# Tuning a nanobody against an Opitutaceae glutaredoxin domain

The binder covers a surface that runs from the end of a helix, through a loop, to a strand and the loop and helix beyond it. This patch, on a glutaredoxin domain-containing protein from Opitutaceae, mixes hydrophobic side chains, charges and accessible backbone. All structures and outcomes here are computed predictions, not measurements.

Target: MPRVLRPVLYVAPGSSSCLESIRMLTEAQVDYVQHDVSREPAARSALLHEIGRLTVPTLVWGRHTLVDYCDWELVQFVRQHRPRG

Starting nanobody: QVQLQESGGGLVQAGGSLRLSCTTSGLTSSIWALSWFRQAPGEEREFVGAIIPSDGSTDYADSVKGRFTISRDNAKNTFYLQMNSLKTEDTAVYYCAAKARAYRGSPILQSYWGQGTQVTVSS

A model of the two together, with the target as the first chain:
Amino acid sequence: MPRVLRPVLYVAPGSSSCLESIRMLTEAQVDYVQHDVSREPAARSALLHEIGRLTVPTLVWGRHTLVDYCDWELVQFVRQHRPRG
Amino acid sequence: QVQLQESGGGLVQAGGSLRLSCTTSGLTSSIWALSWFRQAPGEEREFVGAIIPSDGSTDYADSVKGRFTISRDNAKNTFYLQMNSLKTEDTAVYYCAAKARAYRGSPILQSYWGQGTQVTVSS
């Protein structure tokens, strides 16, 4: 099986939902990469190429991308993708 | 069932032109992006360009900017990659892709891929 790349969280400053996503991923001990689309032109471009919009927070994990989500949806998404053990 | 099908690939001489088509079916949820990617032998799949259905805007990889153009025909559920001034470095399998919600109201976007079409640019 191909290896699953580390999940990528796209964020921007001043977003409480981005801060909450960071807290939840950290508490769940998810090993992820964080990119700030307001400070990193390459990340801004990558997000546009990935989903066509600068929506944040956006979590890319394998073949799936989580957008416009609430805390519960983030919890379920993490459970579906995180390796056990 | 979501299906994407590429067509229009083939052999073309350097400096020539080719138009690829991608016909989509079964995309009943909100489409966020329609894209082209390519993969040369022994290389990673790379982004070529995208068109955003909501406003018609396009963006391209630097390596193809000014030479390739993406357009869409909503009436035919088809989008295109017009490739001009082709170079041998453009030789690759070209894939079309769609990014759309998995279902209405879903927070999950799924990627859907075509099977690929070979483009070979000879010197």

Numbering is sequential along each chain, without an antibody scheme. At the start, the binder's CDR3 lies along the target's T65–V67 strand, W32 in CDR1 rests on target I51, R53 and V67, and CDR2 meets target H49 and G52. Each variant is built on and compared with the current lead, initially this design.

## 1. G105→Y + Q110→E

Per the model, G105→Y + Q110→E moves binding upward. In CDR3, Y105 grazes target E73, where glycine had no steady contact, while E110 gives up glutamine's packing on target H64.

Elsewhere, binder W32 gains hydrogen bonds to target I51 and R53 and packs on T55. Binder K99 loses its salt bridge to E50 and hydrogen bond to T65, and binder D59 its bond to H49. A better-seated W32 may explain the gain, but neither mutation can be credited alone. Both carry forward in the new lead.

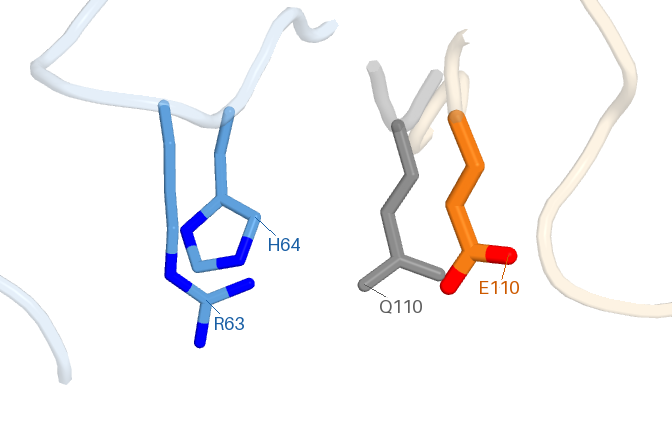
Q110→E beside target R63 and H64, with the old side chain gray, the new one orange and target residues blue. Only one of the repeated predictions is pictured each time, with dashes for its possible hydrogen bonds; a bond that most other predictions lack is treated as absent in the text.

## 2. S54→D

The S54→D variant's estimated affinity is close to the current lead's. In CDR2, serine only brushes target R53, whereas aspartate forms a salt bridge with it. The cost of stripping water from both charges may cancel the attraction. S54 stays.

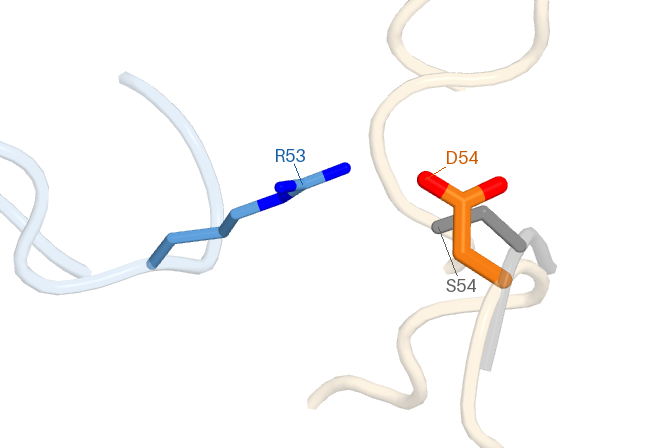
S54→D beside target R53.

## 3. P107→D

Introduce P107→D and predicted binding declines steeply, with no reliable pose. This CDR3 proline packs against target L66, Y69 and E73, and its backbone hydrogen-bonds to that of V67. Aspartate would loosen the loop and bring a negative charge near E73, both plausible penalties.

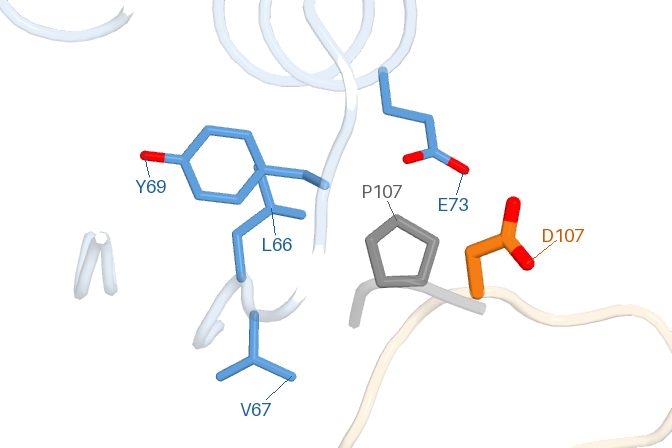
P107→D, laid onto the lead's pose, with target L66, V67, Y69 and E73.

## 4. W32→S + I108→R

The binder bearing W32→S + I108→R is predicted to underperform the current lead badly, and cannot be placed with confidence. W32 spans target I51, R53, T55, V67 and D68, while I108 in CDR3 lies against L66 and F77. Serine removes a broad ring and arginine brings charge to a hydrophobic spot, so either could be responsible.

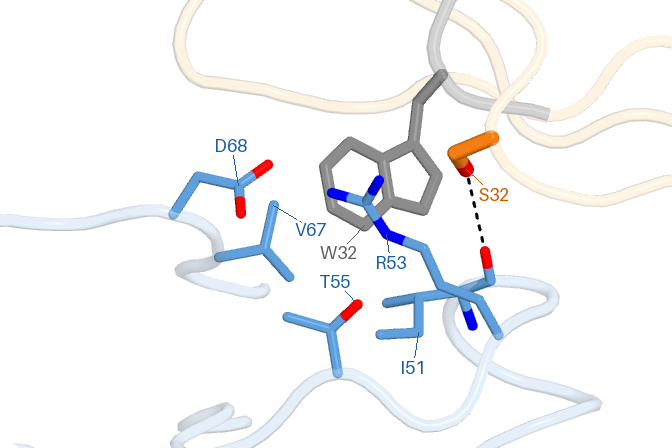
W32→S among target I51, R53, T55, V67 and D68.

## 5. P107→L + L109→S

With P107→L + L109→S, modelled binding moves sharply downward and the pose becomes uncertain. In the lead, CDR3's L109 packs on target I51 and V67 and pairs its backbone with T65. Serine probably cannot fill that hydrophobic space, though the simultaneous loss of proline's ring confounds the result.

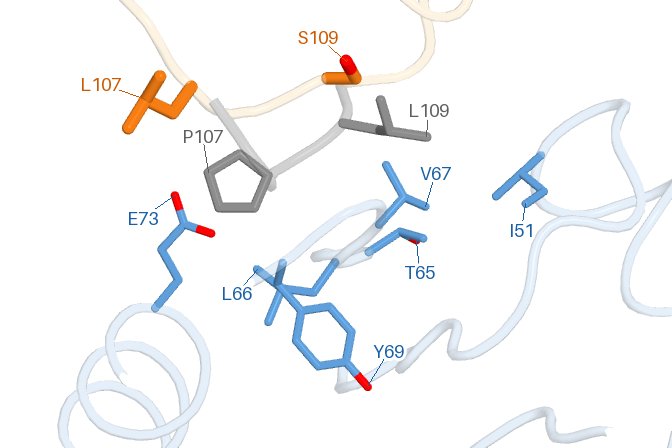
P107→L + L109→S, laid onto the lead's pose, with target I51, T65, L66, V67, Y69 and E73.

## 6. W32→E

The W32→E variant's affinity is estimated to be far below the current lead's, and no trustworthy pose emerges. Tryptophan both covers target I51 and V67 and hydrogen-bonds to the I51 backbone. Glutamate might seem a partner for target R53, but it likely cannot replace that broad packing, and D68 may repel it.

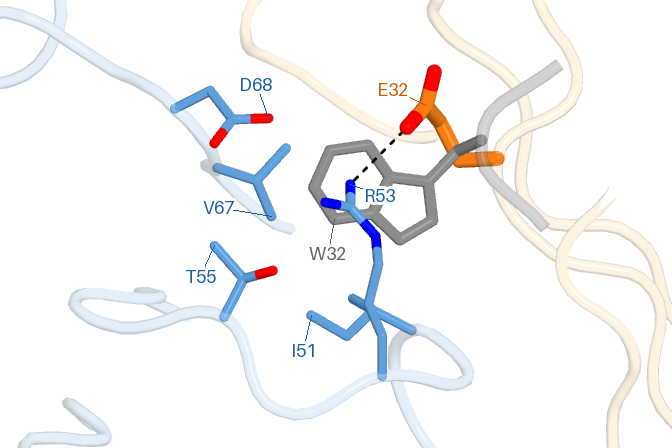
W32→E among target I51, R53, T55, V67 and D68.

## 7. W32→G

Make W32→G and the prediction is a large drop in binding, again without a dependable pose. Glycine adds no charge and simply removes the side chain covering target I51, R53 and V67. This suggests that losing the ring is damaging in itself.

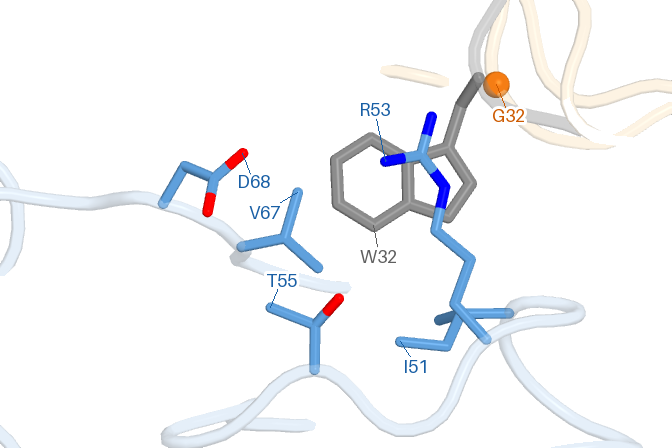
W32→G, laid onto the lead's pose, with target I51, R53, T55, V67 and D68.

## 8. R101→Y + I108→L

The nanobody carrying R101→Y + I108→L falls far behind the current lead in predicted binding, and its placement is unresolved. Tyrosine cannot reproduce the salt bridge from CDR3's R101 to target D68. Leucine keeps position 108 hydrophobic but reshapes what target L66 and F77 would meet. The lost charge is the more obvious suspect, though it is not tested alone.

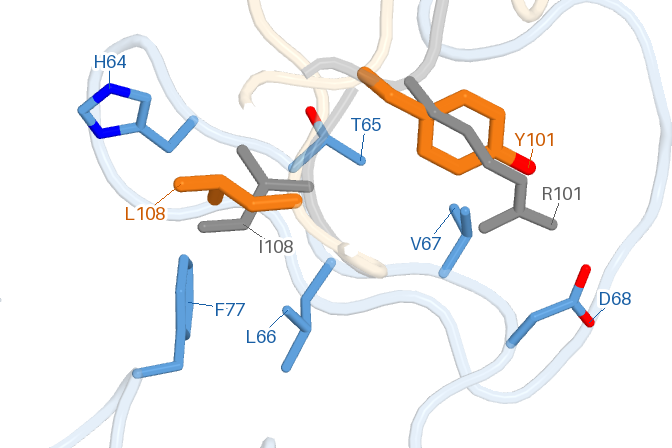
R101→Y + I108→L near target H64, T65, L66, V67, D68 and F77.

## 9. I52→L + P107→S

After I52→L + P107→S, computed binding shifts far downward. In CDR2, L52 keeps isoleucine's packing on target R53 and adds G52. S107 retains the backbone bond to V67 and the Y69 contact, and adds hydrogen bonds to E73 and the V67 and D68 backbone, but no longer packs on L66. Polar bonds may be a poor trade for proline's rigid ring, although L52 could share the blame.

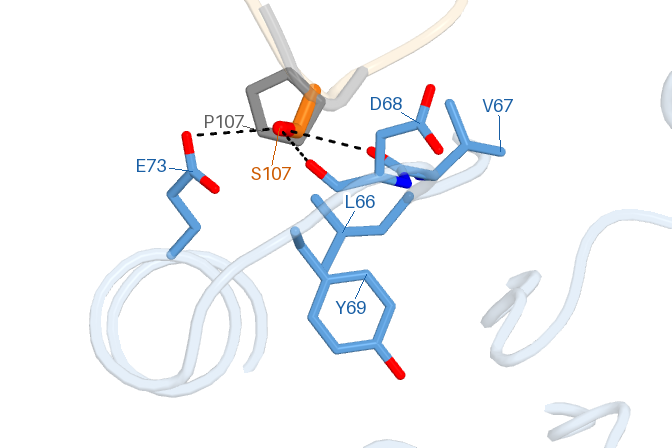
P107→S beside target L66, V67, D68, Y69 and E73.

## 10. K99→Y + L109→P

For K99→Y + L109→P, estimated affinity is much lower than the current lead's. In CDR3, K99 hydrogen-bonds to the backbone of target E50; tyrosine bonds to that of H49 instead, packing on I51 and G52. P109 keeps the V67 contact but loses I51 and the backbone bond to T65, consistent with proline lacking an amide hydrogen.

Binder F47, A50 and D59 also lose their packing on target H49, G52 and L48, respectively. The disturbance is broad, and neither mutation is isolated.

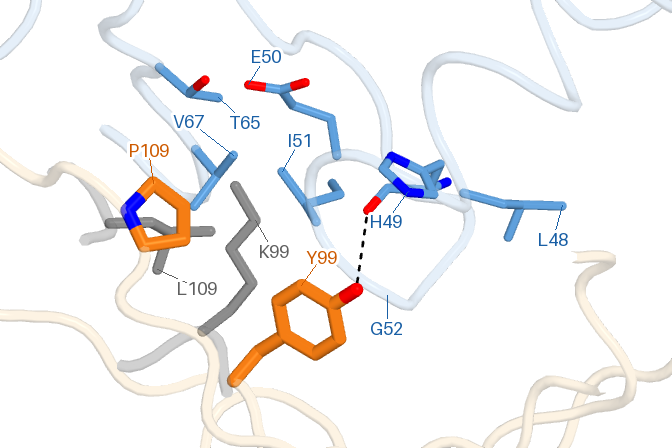
K99→Y + L109→P near target L48–G52, T65 and V67.

## 11. I52→R

Introducing I52→R brings a large decline in predicted binding. Arginine still packs on target R53 and adds a hydrogen bond to the G52 backbone. Meanwhile, binder A50 loses contact with G52 and binder I108 picks up H64. A long, positive side chain beside R53 may crowd and repel this loop.

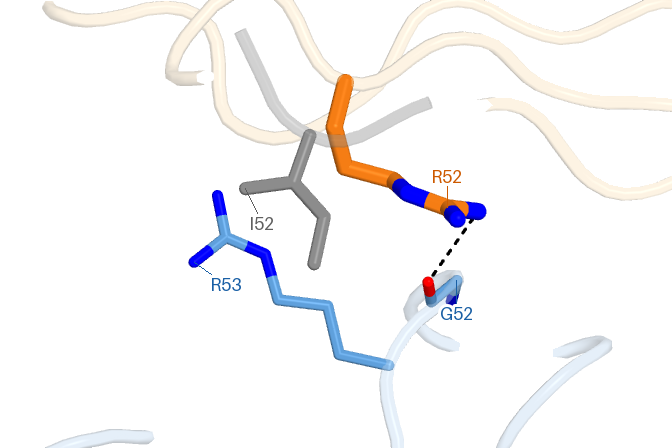
I52→R beside target G52 and R53.

## 12. A33→G + P107→R

The binder with A33→G + P107→R is expected to trail the current lead by a wide margin. In CDR1, G33 loses alanine's light touch on target G52. R107 keeps the V67 backbone bond, hydrogen-bonds to the D68 backbone and forms a salt bridge with E73, but leaves L66 and Y69.

Binder K99 regains its E50 salt bridge, while W32 loses its I51 hydrogen bond and T55 packing. The added charge pairs apparently cannot offset the poorer fit, whichever mutation causes it.

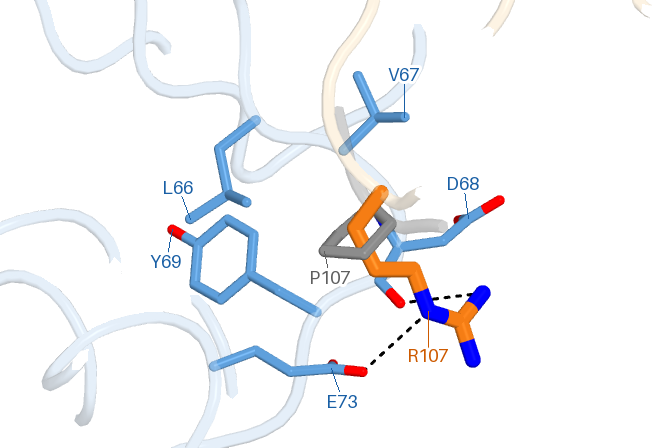
P107→R beside target L66, V67, D68, Y69 and E73.

## 13. W32→D

According to the model, W32→D sends binding steeply downward and leaves no convincing pose. Like glutamate and glycine, aspartate offers little to cover target I51 and V67, so the missing ring is the likely common cause.

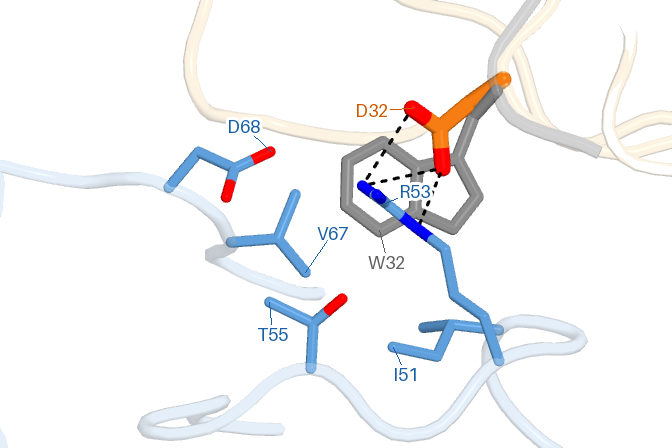
W32→D among target I51, R53, T55, V67 and D68.

## 14. I52→N

The I52→N variant's affinity is estimated to be higher than the current lead's. Asparagine packs on target R53 just as isoleucine does, so the contacts do not explain the gain. A compact, neutral, polar group may suit this charged neighbor better than a hydrophobic or positive one. N52 joins Y105 and E110 in the new lead.

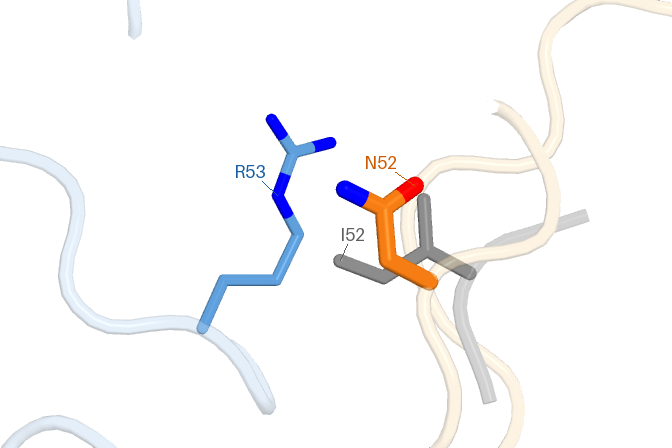
I52→N beside target R53.

## 15. S35→D + Y105→E

Introduce S35→D + Y105→E and modelled binding falls heavily. In CDR1, position 35 trades a faint contact with target G52 for an equally faint one with H49, and E105 loses tyrosine's touch on E73. Such small changes explain little. Partial burial of D35, or repulsion between E105 and target E73, could contribute.

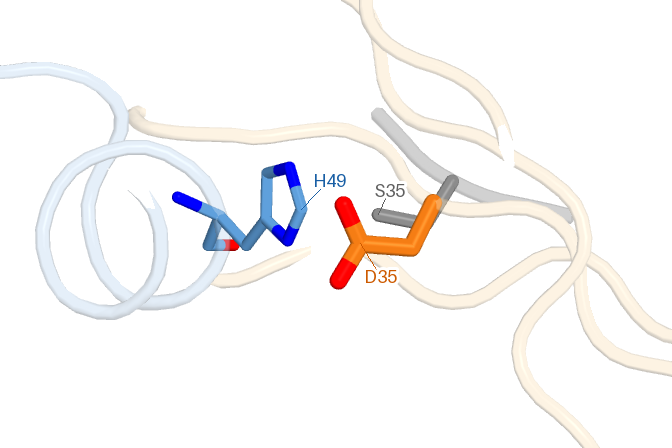
S35→D near target H49, with the previous binder laid onto the new pose.

## 16. K99→E

The binder bearing K99→E is predicted to underperform the current lead. Glutamate still packs on target I51 but cannot donate lysine's hydrogen bond to the E50 backbone. It also puts a negative charge near that acidic residue, which may add to the loss.

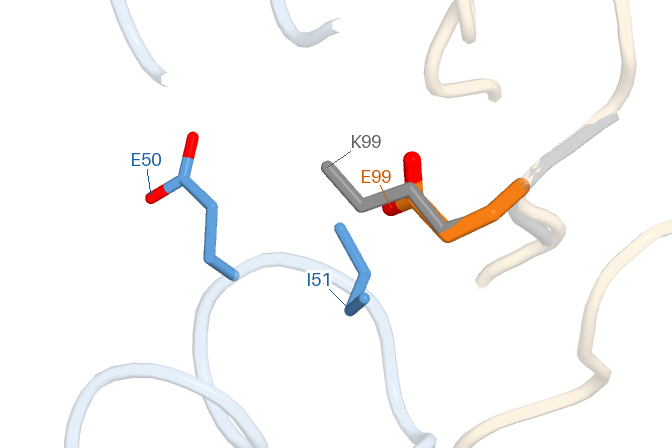
K99→E beside target E50 and I51.

## 17. P107→L + I108→L

Per the model, P107→L + I108→L moves binding downward. L107 preserves the backbone bond to target V67 and the packing on Y69 and E73, and adds L66. L108 keeps L66 and adds H64. The contacts do not account for the decline; lost loop rigidity might.

A pose survives here, hinting that L109→S and R101→Y drive the larger losses in variants 5 and 8, although those come from a different lead.

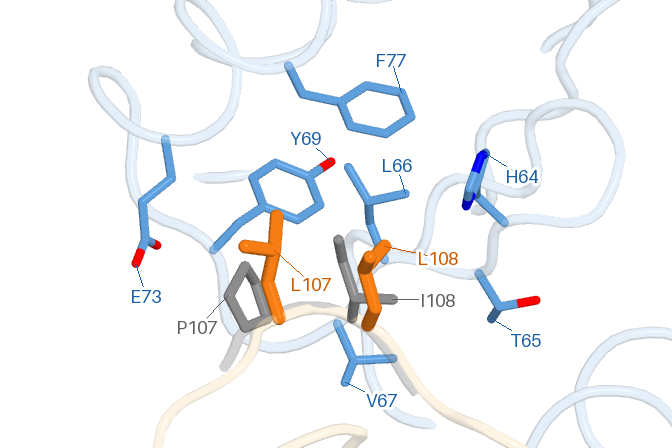
P107→L + I108→L near target H64–V67, Y69, E73 and F77.

## The resulting design

The best design overall is variant 14, carrying I52→N + G105→Y + Q110→E. It is predicted to bind far better than the starting nanobody, with a confidently modelled interface.

Final sequence: QVQLQESGGGLVQAGGSLRLSCTTSGLTSSIWALSWFRQAPGEEREFVGAINPSDGSTDYADSVKGRFTISRDNAKNTFYLQMNSLKTEDTAVYYCAAKARAYRYSPILESYWGQGTQVTVSS

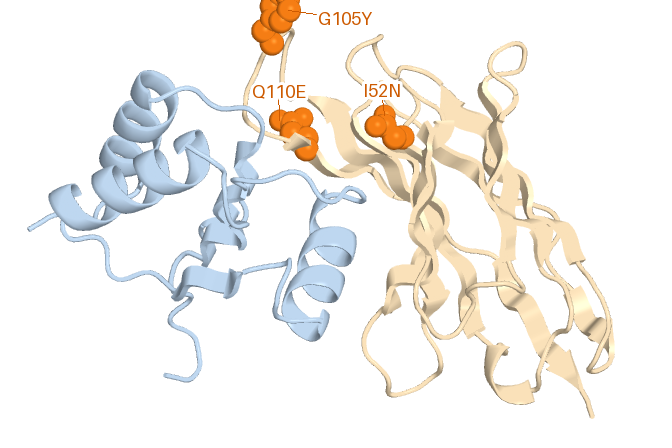
The whole final complex, with the target pale blue, the binder pale orange and side chains that differ from the start as orange spheres.

## What this target wants

The predictions favor tryptophan at binder position 32, spread across target I51, R53, T55, V67 and D68. They also favor a CDR3 that pairs its backbone with the target's strand, with rigid P107 against Y69 and E73, hydrophobic I108 on L66, and L109 on I51 and V67. The evidence for 108 and 109 comes only from combined mutations.

Around this core, the favored side chains are lysine at 99 to hydrogen-bond with the target's E50 backbone, neutral asparagine at 52 beside R53, and probably arginine at 101 to pair with D68. Y105 and E110 are supported only as a pair.

The predictions argue against small or acidic residues at 32, replacing proline at 107, arginine at 52 and glutamate at 99. Extra salt bridges and hydrogen bonds are no guarantee of better modelled binding, especially when they come at the expense of packing.